The target is a Lon N-terminal domain-containing protein from Verrucomicrobiota.

Target sequence: MDIAMSSEIEIPAEVPVMTLNETVLFPQAMMPLYIFEPRYRQMLADVLSAARIFAVAAVDTRQEEAEVLETPHSIAGVGVVRACKQNPDGTSNLILQGLARVHFEEIVAEEPYRRARISQILSKSDGSVQSLSAIQPTLISLVQTQMRLGAPIPKEVLQFLSNVKEPENVLDLAIYTLCSSSKLKQQLLETRGILERFDQFERYLGSQIEQLKLDRMLKGGLDDEHLGNN

Starting binder sequence: MDWFVMEYPKDGSEPIIRKLDSKEAKLGDVSIPWNDEDGVKILLLRYEKPDGTIVIILGIKTDDEETKQSILEIVNDIIKQQL

A model of the two together, with the target as the first chain:
Amino acid sequence: MDIAMSSEIEIPAEVPVMTLNETVLFPQAMMPLYIFEPRYRQMLADVLSAARIFAVAAVDTRQEEAEVLETPHSIAGVGVVRACKQNPDGTSNLILQGLARVHFEEIVAEEPYRRARISQILSKSDGSVQSLSAIQPTLISLVQTQMRLGAPIPKEVLQFLSNVKEPENVLDLAIYTLCSSSKLKQQLLETRGILERFDQFERYLGSQIEQLKLDRMLKGGLDDEHLGNN
Amino acid sequence: MDWFVMEYPKDGSEPIIRKLDSKEAKLGDVSIPWNDEDGVKILLLRYEKPDGTIVIILGIKTDDEETKQSILEIVNDIIKQQL
């Protein structure tokens, strides 16, 4: 399906907030969620009868002394419910698609569930057309290198990334798919410059590649004949 | 993490669901860490082939095979509902 669906949806000035540990929603990403907590079951009922939109925010662990439990990072992803199935017991399974980056200007309520007044954060095209258009082939090349070095990444991930049409979207989806650090994901979500975001993520991928080279050398030195030499 | 590919043909015929071989890269078992150690983690990617087939790539990290099968069924039901 074409991602043009995001252009059909107006983001409200106030949205419910679901706060999760180590979970970062990026624009365009499809996030399956299981909704079982009473507060979030109420939230879901309300959003399904309205704009079908809520934000997902990672818990800000730097705020461990805060009086409010599960303090969210102030920058988060907002998404739209694309599909939802309610179970007989009143819980639900849904797929949320990220639409945009938002800043929480004010937490306006905590009961019955958290709600925030938001403003949308627009990315900055901080590079030339040529440098931005190079993001996709560079990401694909880096993933291919990881695969050659033994990373257990399905080749279908390359097909997925190849099908993404916009440089920012392929970058955000690659981060969502490939970054294993929720702290780094949050930092990259907060990075408005598209080229700056890519440069940081490229460094992360480079470090993963260097780790794979080291691991391959150690395995090769210990059991080279056993690995079979492709 | 276990990976699955689910293909939904444009003509509405039955989806094809297959588990990806985690050893496709013969160079070993080195994992790219998806370091969320607090239980079940799910990664879902969606794209469309030129022929209109919808492809879902589903990654599931869990220690429980029954939970893995349940997630597969739930995702399949949700995607079919969307189609």

Every structure and binding outcome here is a computational prediction; nothing was measured.

## Step 1: P33S

What does the loop replacement P33S do to the starting binder?

Result: Predicted affinity is essentially unchanged. Proline only grazes target S180, and serine, in a different pose, only grazes target Q28 and Q97. Neither appears to contribute much, and the starting design stays.

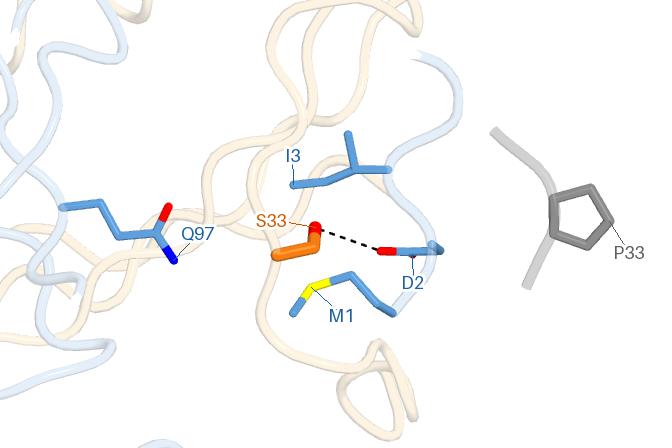
P33S near target M1, D2, I3 and Q97, with the old binder overlaid on the new pose (old side chain gray, new orange, target residues blue). In every panel, a dashed line is a polar contact in that particular model; the text counts only contacts that most of the models share.

## Step 2: L44P

How does L44P, in the binder's third strand, fare?

Result: It is predicted to destabilize the complex greatly. Leucine rests against target M30 and P32, whereas the proline variant cannot be placed reliably. Losing that hydrophobic fit is a likely cause, and proline also suits strands poorly.

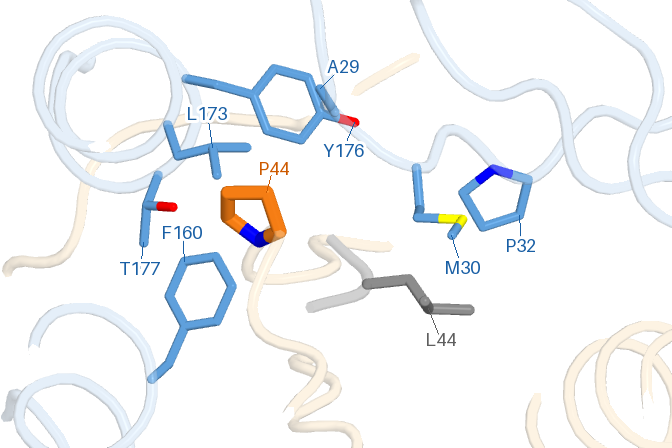
L44P overlaid on the earlier pose, near target M30, P32, F160 and Y176.

## Step 3: Y47I

Farther along that strand, what follows from Y47I?

Result: The variant is expected to be a much weaker binder. Tyrosine lies against Q159, F160 and N163 on a target helix; with isoleucine, no convincing pose emerges. The shorter, branched side chain probably cannot cover the same surface as the ring.

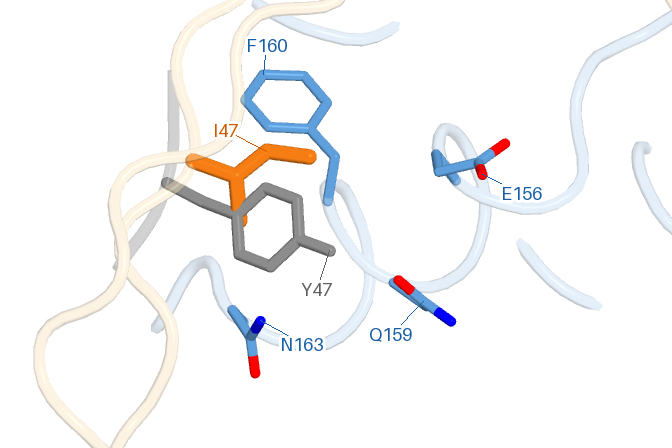
Y47I with target E156, Q159, F160 and N163.

## Step 4: L43Q

What happens with L43Q, also in the third strand?

Result: Predicted stability stays about level. Leucine's contact with target Y176 gives way to a hydrogen bond from glutamine to the backbone of target T177. The pose shifts, bringing binder A25, L27 and I32 against target P152, I153 and P32, respectively. Gains and losses may cancel, and the replacement is not kept.

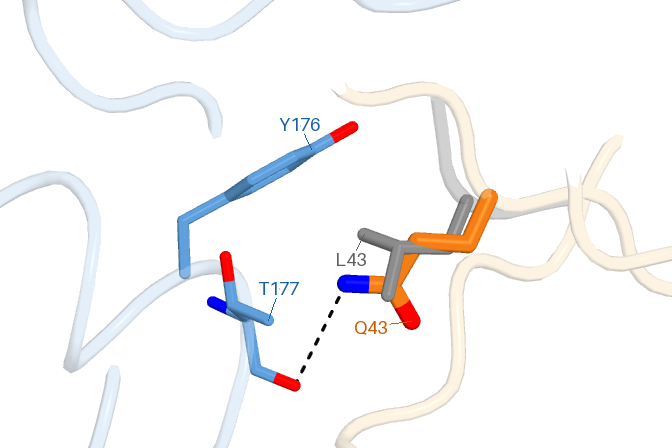
L43Q with target Y176 and T177.

## Step 5: P33L

How does the binder's loop respond to P33L?

Result: This is expected to reduce affinity. The pose moves, and leucine finds no lasting contact in place of proline's light touch on target S180. The contacts do not explain the drop, since serine is tolerated here.

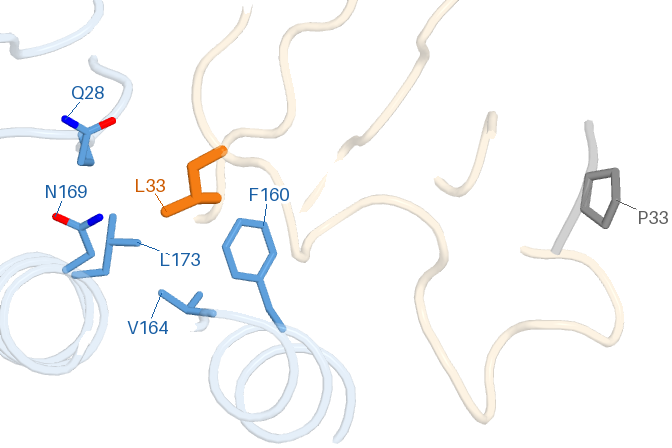
P33L, with the old binder overlaid on the new pose, near target Q28, F160, V164 and L173.

## Step 6: I79K

What does I79K, in the binder's helix, change?

Result: Expected affinity is much the same. Neither isoleucine nor lysine engages the target consistently, which may be why the charge is tolerated. A shift in pose brings binder Q81 against target A83 without evident benefit, so I79 stays.

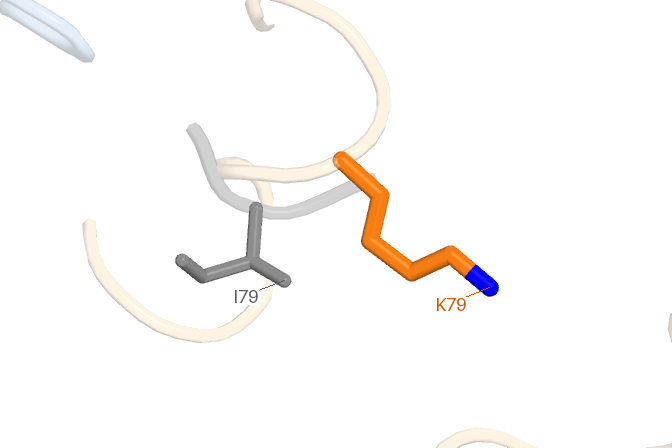
I79K, with the old binder overlaid on the new pose and no target residue near enough to show.

## Step 7: L44K

Back in the third strand, what is the effect of L44K?

Result: A far weaker binder is expected. Leucine's fit against target M30 and P32 is replaced by no dependable pose at all. Lysine suits a strand better than proline does, so their shared problem is probably the missing hydrophobic side chain.

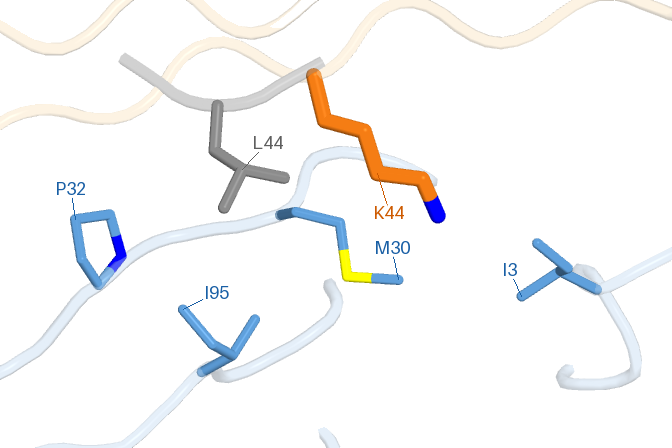
L44K with target I3, M30, P32 and I95.

## Step 8: V5S

How does V5S, in the binder's first strand, compare?

Result: The complex is predicted to be about equally stable. Valine touches target E156, while serine, in a shifted pose, has no persistent partner. That contact appears dispensable, but the starting design remains the best so far.

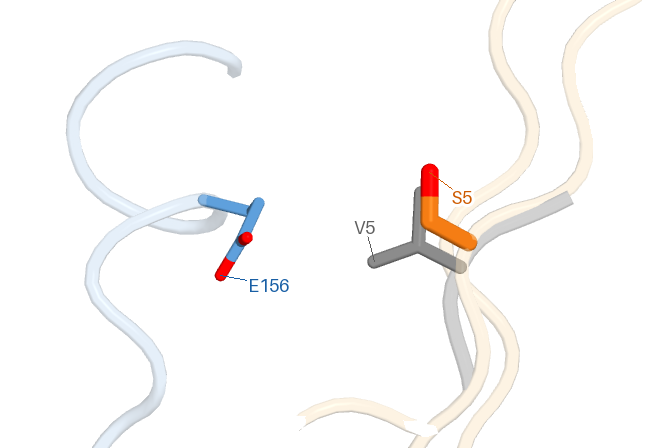
V5S with target E156.

## Step 9: L45A

What comes of L45A, in the third strand?

Result: It is expected to reduce affinity sharply. Leucine nestles against target F160 and T177, and the alanine variant has no trustworthy pose. A lone methyl group probably leaves this space between target helices unfilled.

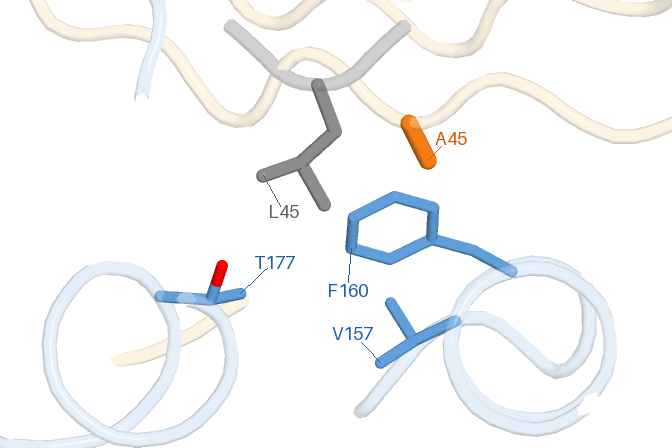
L45A with target V157, F160 and T177.

## Step 10: R46Q

At the neighboring binder position, what does R46Q do?

Result: It is expected to enhance affinity. Arginine and glutamine both lie against target M30, but the pose shifts. Binder A25 and L27 now meet target P152 and I153, and binder G28 forms a backbone-to-backbone hydrogen bond with target T177. A shorter, neutral side chain may let this loop settle closer. The R46Q variant becomes the best design so far.

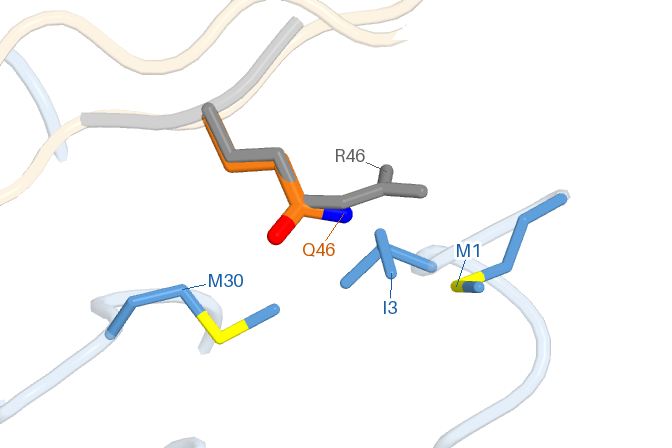
R46Q with target M1, I3 and M30.

## Step 11: L45Q

With R46Q in place, how does L45Q fare?

Result: This is predicted to destabilize the complex. Glutamine retains leucine's contacts with target F160, Y176 and T177 and adds a hydrogen bond to T177. Binder L44 gains target I95, but binder P33 and L43 lose target F36 and Y176, respectively. Glutamine probably fills the site better than alanine, yet pays for burying a polar amide.

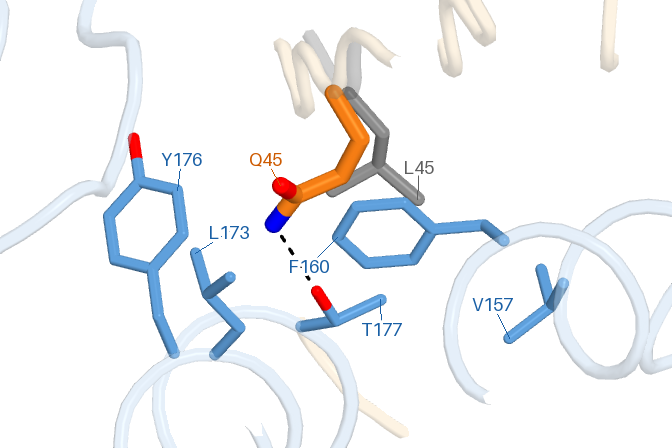
L45Q with target V157, F160, L173, Y176 and T177.

## Step 12: L44E

What does L44E do to the best design so far?

Result: Affinity is expected to fall steeply. Leucine sits against target M30 and P32, but glutamate yields no credible pose. Both charges and proline fare alike here, suggesting that this patch needs a hydrophobic partner.

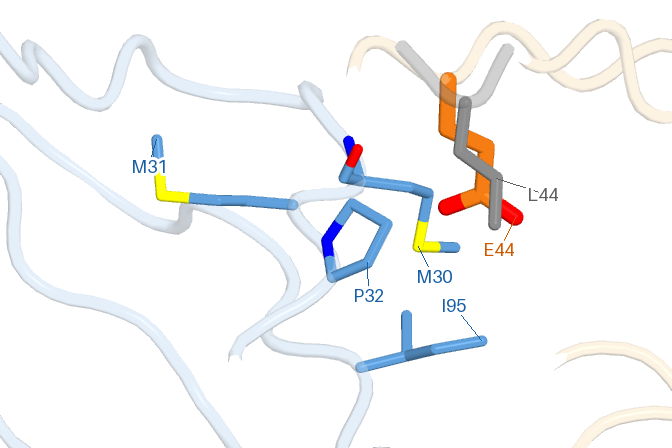
L44E with target M30, M31, P32 and I95.

## Step 13: A25S

What is the effect of the loop replacement A25S?

Result: Predicted affinity hardly moves. Alanine rests on target P152, which serine only brushes, and binder I32 and P33 lose target P32 and F36, respectively. These loop contacts seem individually minor. A25 is retained.

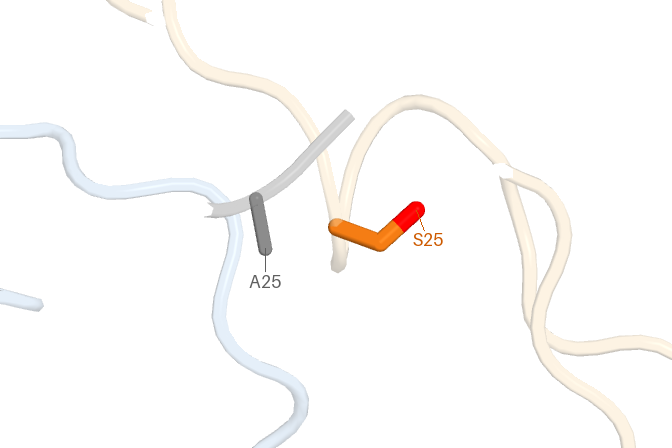
A25S, with the old binder overlaid on the new pose and no target residue within drawing range.

## Step 14: L45A

What does L45A do when the binder carries R46Q?

Result: A much weaker binder is again expected. Leucine contacts target F160, Y176 and T177, while alanine leaves the pose unresolved. The added loop contacts apparently cannot make up for lost bulk here.

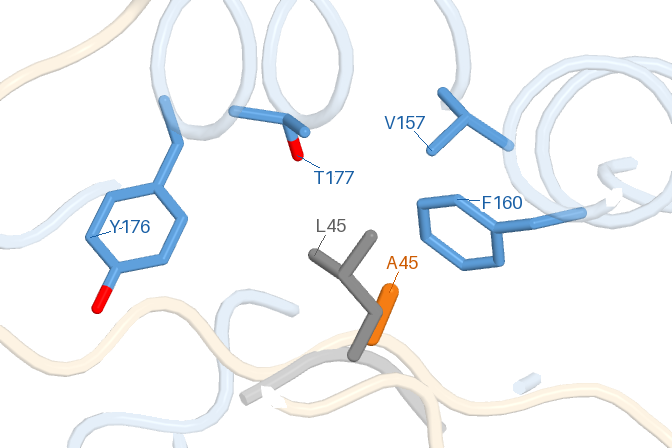
L45A with target V157, F160, Y176 and T177.

## Step 15: W34Y

How does W34Y, in a binder loop, turn out?

Result: It is expected to bind about equally well. Tryptophan leans on target Y34; tyrosine touches that residue plus target P32 and L33, while binder P33 loses target F36. Either ring seems adequate, and tryptophan stays.

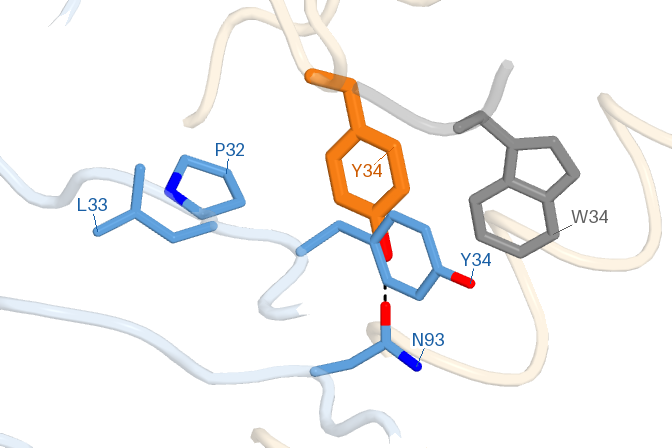
W34Y, with the old binder overlaid on the new pose, near target P32, L33, Y34 and N93.

## Step 16: I78R

In the binder's helix, what follows from I78R?

Result: No clear change in stability is predicted. Isoleucine lies on target A83, N93, L94 and I95. Arginine, in a different pose, reaches target P32, L33, Y34 and N93. The rearrangement may accommodate the charge, but the replacement is not adopted.

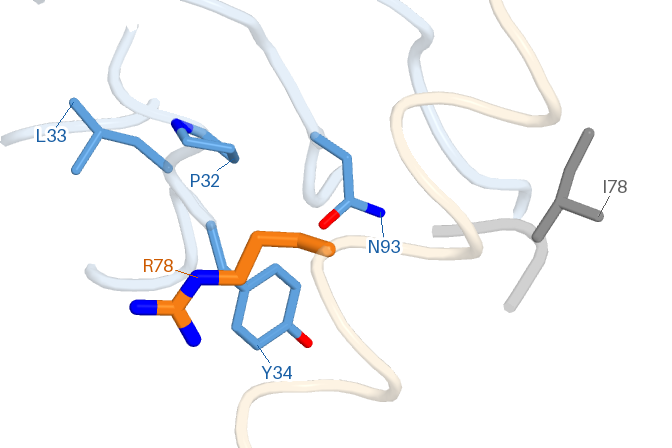
I78R, with the old binder overlaid on the new pose, near target P32, L33, Y34 and N93.

## Step 17: I78L

And what does I78L do at the same position?

Result: The variant is expected to be a stronger binder. Leucine keeps isoleucine's contacts with target A83, N93, L94 and I95 and adds C84. Binder Q81 and Q82 gain target A83 and R82, respectively, although binder L43 loses target T177. Leucine's branching, farther from the backbone, may seat the helix better on these target strands. This replacement is kept.

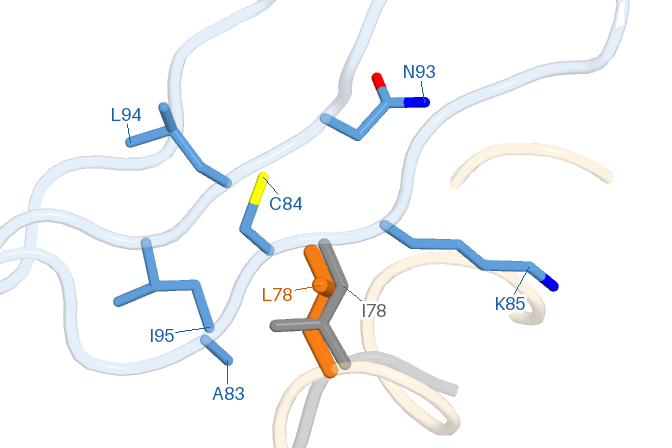
I78L with target A83, C84, K85, N93, L94 and I95.

## What the predictions favor

The best design overall carries R46Q/I78L and is expected to be a much stronger binder than the start, with a confidently modelled interface.

Final binder sequence: MDWFVMEYPKDGSEPIIRKLDSKEAKLGDVSIPWNDEDGVKILLLQYEKPDGTIVIILGIKTDDEETKQSILEIVNDLIKQQL

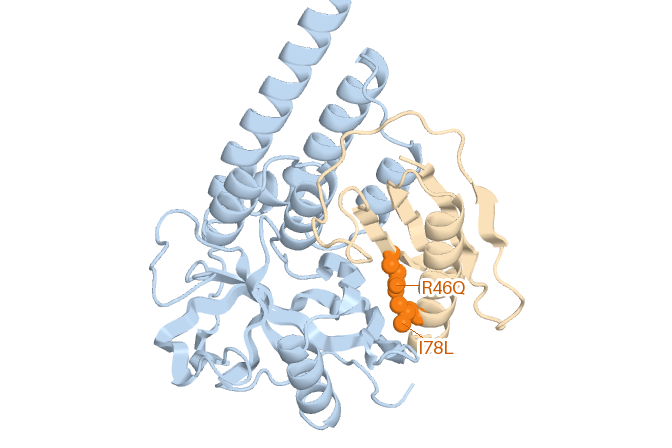
The final complex, with the target pale blue, the binder pale orange and the side chains changed by R46Q/I78L as orange spheres.

The predictions favor an interface carried by the binder's third strand: hydrophobic L44 against target M30 and P32, bulky nonpolar L45 against target F160 and T177, and aromatic Y47 along target Q159, F160 and N163. Glutamine is preferred to arginine at binder position 46, beside target M30. In the binder's helix, L78 best suits the target strands around A83 and I95. Binder R18 and D77 form salt bridges with target E156 and K85, though their importance is untested.

Binder positions 5, 25, 34, 43 and 79 tolerate the replacements tried. The predictions argue against proline or charge at binder position 44, a small or polar side chain at 45, isoleucine at 47 and leucine at 33.